Engineer: The target is a WYL domain-containing protein from Bacillaceae, possibly just one domain of it: MNSTFKCCLEQQTPVEIIYLAANGHITQRTILIKGINGHTVRARCLLRNQERTFKLNHILAARMVKGRRTESA

The starting design is a 75-residue minibinder: SKELEELIERGARLLRKVEAKKKKSKNLKTAAKALKMILEGNYEYFGYSYEEEIKILKKVIKIVEKLLEEEEENG

Predicted structure:
Amino acid sequence: MNSTFKCCLEQQTPVEIIYLAANGHITQRTILIKGINGHTVRARCLLRNQERTFKLNHILAARMVKGRRTESA
Amino acid sequence: SKELEELIERGARLLRKVEAKKKKSKNLKTAAKALKMILEGNYEYFGYSYEEEIKILKKVIKIVEKLLEEEEENG
């Protein structure tokens, strides 16, 4: 389990991921991690405000959101 | 070490090849972004182990190579 994801879960820090979907599409999403479950990450996609489950081994790249754009209060 | 260094060099060459293309699909652009993120913000920033980074870098390189191949066939 990636310790960065665990830290982001605990601190509710947004994470930008690049994800390989089962259909071969590659997407970029910003997520709030809600749970980490062995091989999967349950998270809320911030753009669409809906919950999704991501396979850890299909996350191609990830980084914490480091910008100063704190749109939430 | 030497395997990671070779993968980084291969990835950098591949990224330059993609960036030189005038026309790129969204899939190719997004996959190349993943490659760029790994090359720039590598294992220190994301907490990846050395072995995890090698595995992911190999996977991303293969994906970008496949997509680039497909794009070359189309144009």

Where do they meet?

Analyst: Binder helices 2 and 3 cover a largely hydrophobic strand surface that includes target I18, I26 and L60. The loop between them reaches target T4 and A62. All structures and binding effects here are computed estimates, not measurements.

Engineer: Binder F46 touches target A62 and makes a backbone hydrogen bond to T4. Binder K59 contacts target L60 and the N57 backbone. Are F46->Y and K59->V tolerated together?

Analyst: No, predicted affinity falls, and no reliable pose emerges. Either replacement could be responsible.

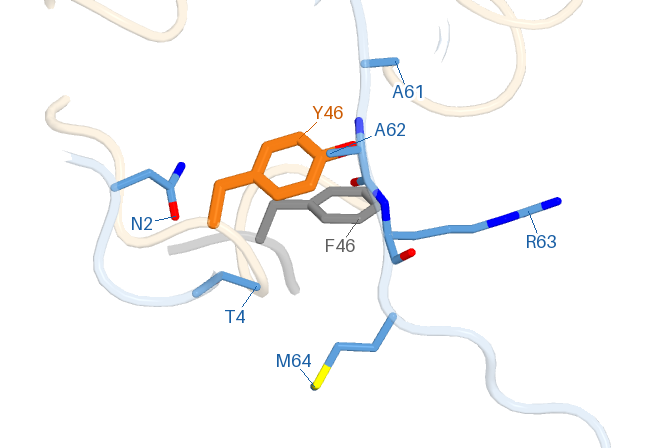
F46->Y near target T4 and A62, with the old side chain gray, the new one orange and target residues blue. Dashes in these pictures mark polar contacts in a single prediction; the discussion ignores those that don't recur across predictions.

Engineer: Binder N27 grazes target I26, while binder K33 forms a salt bridge with target E16 and contacts I18 and Q28. How would N27->I with K33->H fare?

Analyst: Likely worse than the parent sequence, with no dependable pose. Mostly neutral histidine may forfeit the salt bridge, though the two effects can't be separated.

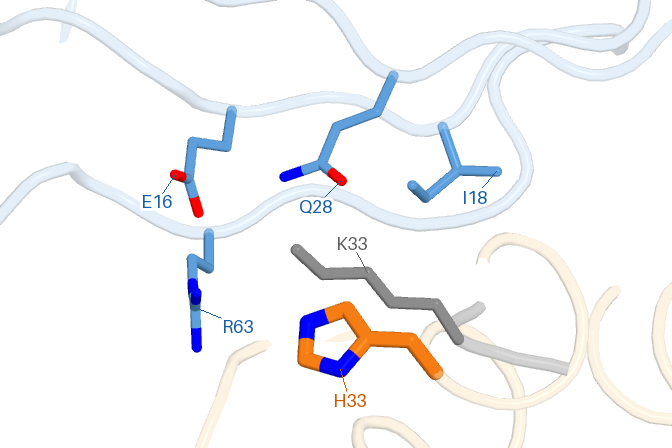
K33->H near target E16, I18 and Q28.

Engineer: Suppose I introduce only N27->Q, beside target I26. What happens?

Analyst: Predicted binding increases greatly, making this the parent sequence. Glutamine rests against target I26 and hydrogen-bonds to its backbone, probably anchoring helix 2. Binder Y45 also gains a backbone hydrogen bond to target T4.

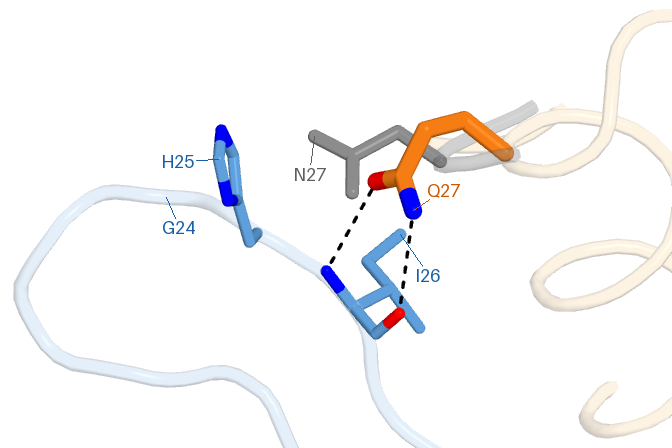
N27->Q near target H25 and I26.

Engineer: Given that bond to target I26, is Q27->K bad news?

Analyst: Yes, predicted binding suffers badly. Lysine only brushes target H25, and the missing hydrogen bond is a plausible cause.

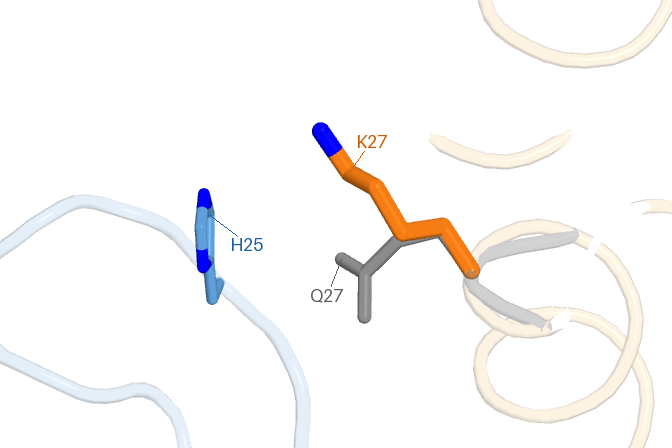
Q27->K near target H25.

Engineer: Binder A31 hardly reaches target I26. What happens in the A31->S variant?

Analyst: Modelled binding drops sharply. Serine's contact is just as faint, but binder Q27 loses packing against target I26, and binder T30 and K33 against target I18. A polar group here may unsettle the helix's fit.

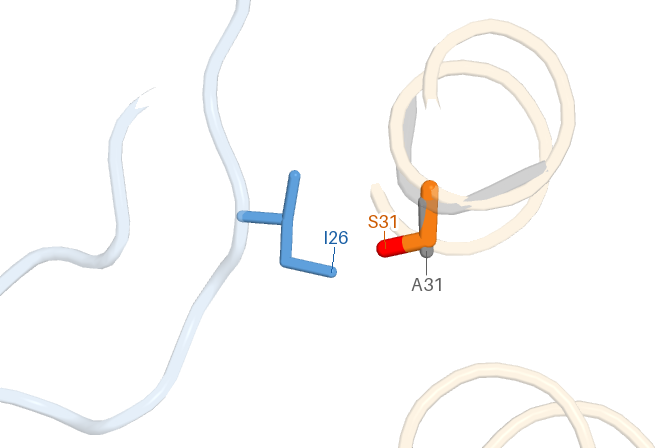
A31->S near target I26.

Engineer: Binder F46 now lies against target A61. Does F46->R improve binding?

Analyst: Yes, predicted binding goes up, and this becomes the parent sequence. Arginine contacts target F5 and hydrogen-bonds to the I59 backbone. That bond, impossible for a phenyl ring, probably secures the loop.

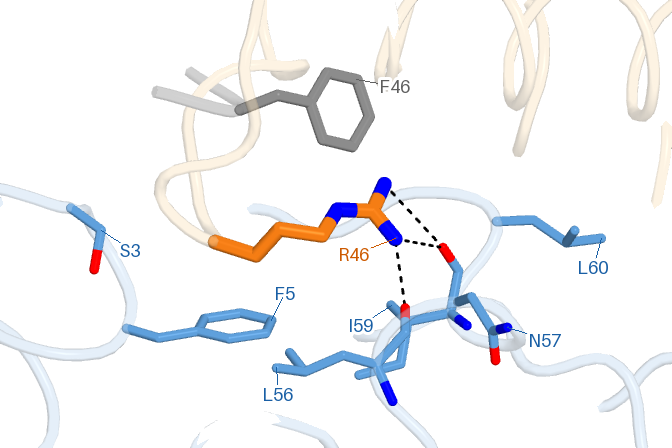
F46->R near target F5 and I59.

Engineer: Binder I63, in helix 3, meets target L60. Is I63->W tolerated?

Analyst: No, much of the predicted affinity is lost. Tryptophan meets target L20 in a different binder pose, suggesting the ring is too bulky for the original fit.

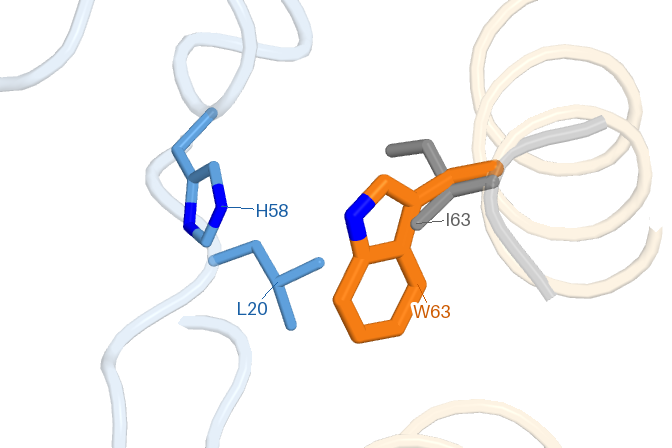
I63->W near target L20 and H58.

Engineer: Binder Y45 touches target T4, F5 and A62, pairing backbones with F5. How would Y45->F fare?

Analyst: Likely far worse than the parent sequence. The pose changes, putting phenylalanine against target I18 and I26. The hydroxyl seems important, though the contacts don't show why.

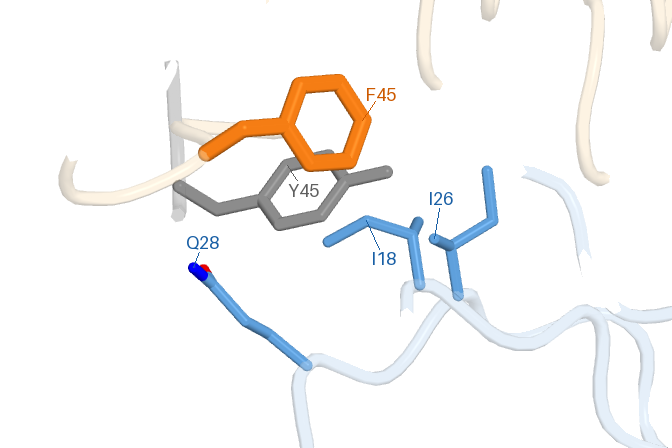
Y45->F near target I18, I26 and Q28.

Engineer: Binder I38 skims target L60 and A61. What if I introduce I38->D?

Analyst: Predicted binding stays about level, and the parent sequence stands. Aspartate rests against target A61, so this position is probably peripheral enough to accept a charge.

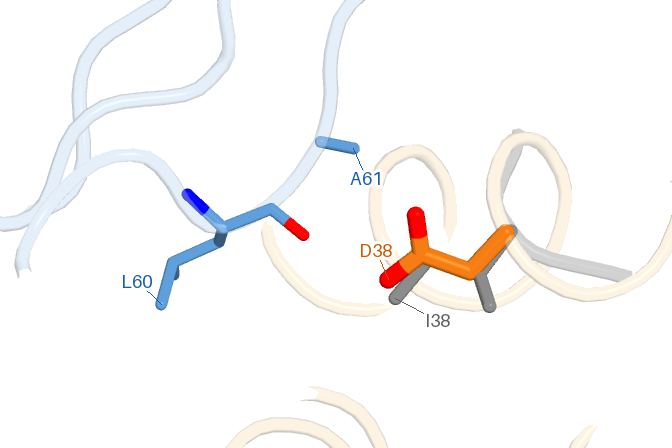
I38->D near target L60 and A61.

Engineer: Binder A31 grazes target I26, and binder G47 grazes target M1 and N2. Is A31->V with G47->L bad news?

Analyst: Yes, modelled binding suffers. Valine packs against target I26 and leucine against A62, but binder N42 and Y45 lose packing with target R63 and T4, respectively. Added bulk at either position may displace the loop.

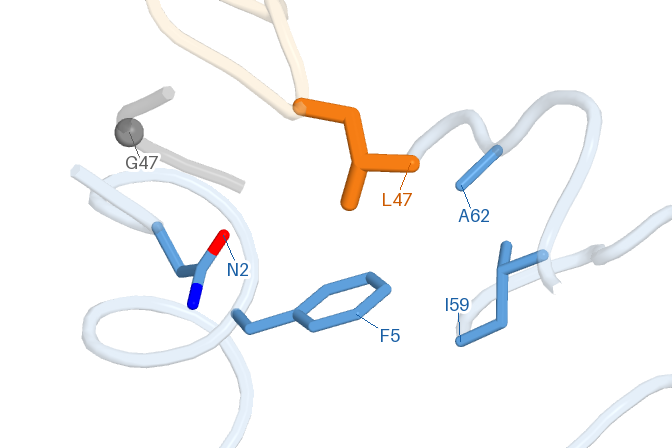
G47->L near target F5 and A62.

Engineer: Binder T30 contacts target I18, I26 and T27, while binder E44 brushes target T4. What happens with T30->L plus E44->A?

Analyst: Binding is expected to rise, and both enter the parent sequence. Leucine touches target I26 and T27, while alanine makes no lasting contact. Leucine may suit that nonpolar patch, but neither replacement can take sole credit.

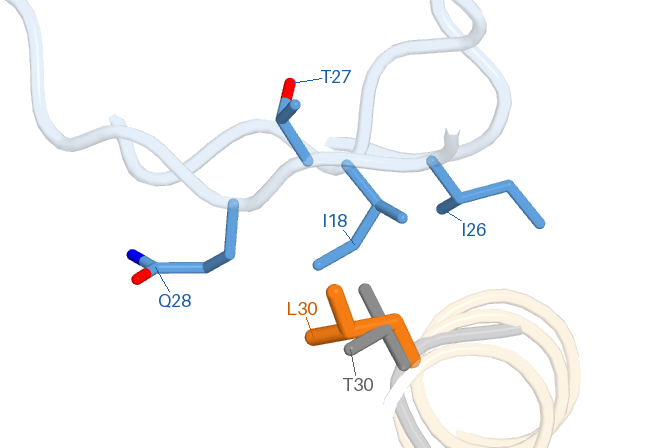
T30->L near target I18, I26 and T27.

Engineer: Binder Q27 hydrogen-bonds to the target backbone at I26, and binder R46 now does so at L56 and I59. Does Q27->D with R46->F improve binding?

Analyst: No, it is predicted to bind worse. Aspartate keeps the bond to target I26 and adds one to H25, but phenylalanine makes only glancing contacts. Losing arginine's bonds may explain it, though aspartate's charge could contribute.

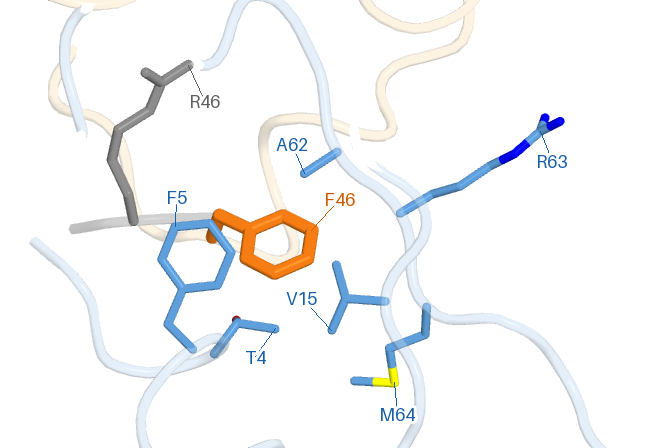
R46->F near target F5 and A62.

Engineer: Binder Y45 now makes backbone hydrogen bonds to target S3, T4 and F5, and also touches I59, A61 and A62. Is Y45->F tolerated in this setting?

Analyst: No, predicted affinity falls steeply, with no trustworthy pose. This again suggests that the ring needs its hydroxyl.

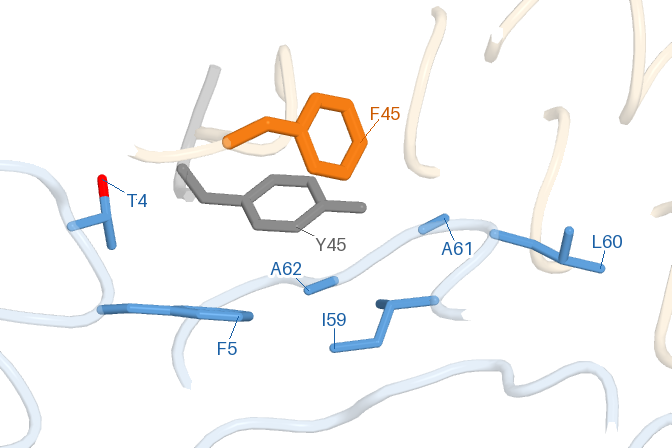
Y45->F near target T4, F5 and I59.

Engineer: Binder I63 still sits against target L60. How would I63->K fare?

Analyst: Likely much worse than the parent sequence. Lysine instead touches target I26 and hydrogen-bonds to the G24 backbone, while binder Y45 and R46 lose bonds to target T4 and I59. As with tryptophan, leaving target L60 may disturb the wider fit.

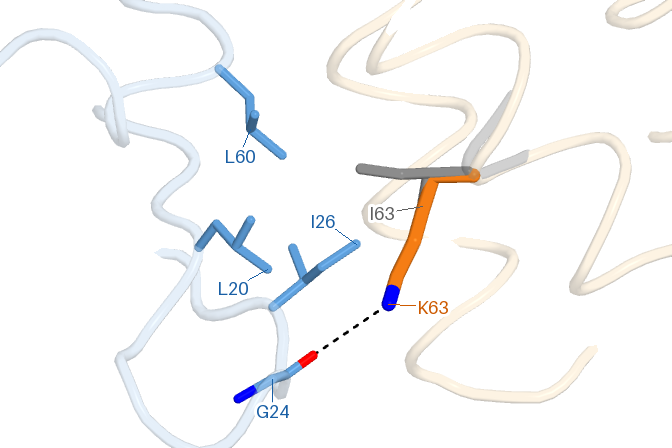
I63->K near target G24, I26 and L60.

Engineer: Binder M37 lies across target I18, A61, A62 and R63. What if I introduce M37->F?

Analyst: Computed binding decreases greatly. Phenylalanine keeps those partners and adds target E16, but binder Y45 loses packing against target T4. A rigid ring probably fits less well than flexible methionine.

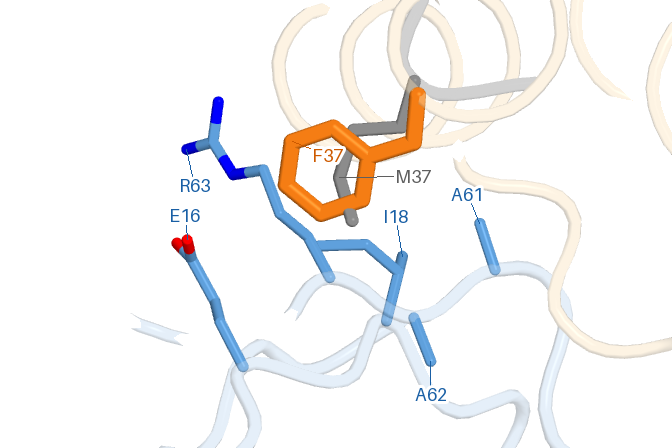
M37->F near target E16, I18 and R63.

Engineer: Binder A34 touches target I18, and binder N42 touches target R63. Is A34->V with N42->Y bad news?

Analyst: Yes, predicted binding suffers heavily. Valine adds contact with target L60, tyrosine finds no steady partner, and binder M37 and Y45 lose contacts. Valine may wedge the surfaces apart, though either replacement could be at fault.

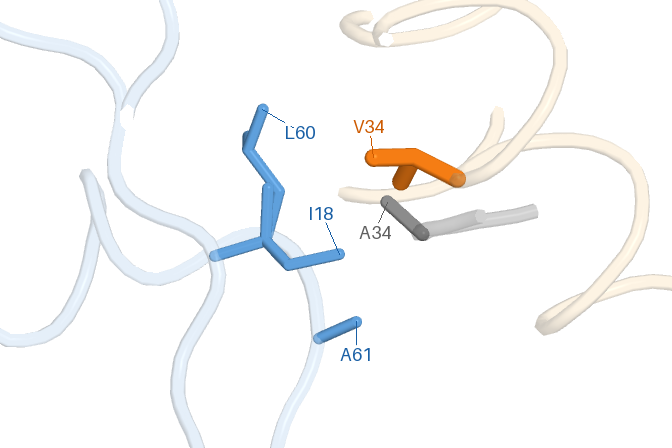
A34->V near target I18, L60 and A61.

Engineer: What happens with A34->L alone, at that contact with target I18?

Analyst: Expected binding goes far down, and no convincing pose appears. The space probably suits only a small side chain.

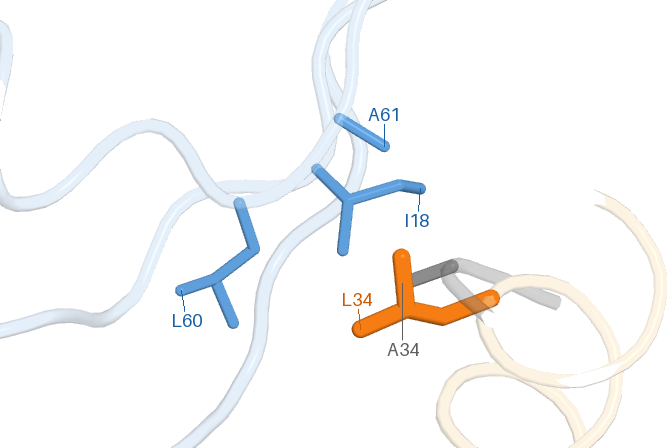
A34->L near target I18, L60 and A61.

Engineer: Which design comes out best?

Analyst: The one carrying N27->Q, T30->L, E44->A and F46->R, which has a confidently modelled interface and is predicted to bind far better than the start: SKELEELIERGARLLRKVEAKKKKSKQLKLAAKALKMILEGNYAYRGYSYEEEIKILKKVIKIVEKLLEEEEENG

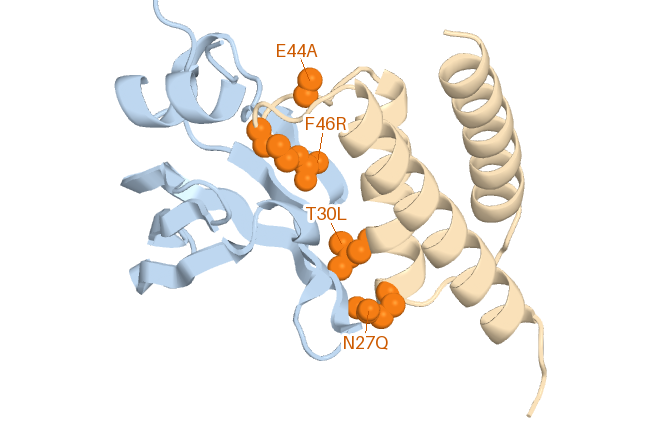
The final complex, with the target pale blue, the binder pale orange and side chains that differ from the start as orange spheres.

Engineer: So what does this target want from a binder?

Analyst: The predictions favor a snug nonpolar core flanked by hydrogen bonds to the target backbone. In the core, small A34 and flexible M37 on the binder cover target I18, binder L30 meets target I26, and the binder's aliphatic V60 and I63 meet target L60. On the flanks, glutamine at binder position 27 bonds to target I26, tyrosine at 45 to target S3 through F5, and arginine at 46 to target L56 and I59. Binder K33 and E40 add salt bridges with target E16 and R63.

On the binder, the predictions disfavor extra bulk at 34, phenylalanine at 37 or 45, serine at 31, lysine at 27, and tryptophan or lysine at 63. A new contact tends not to pay when it loosens the loop's hold on the target.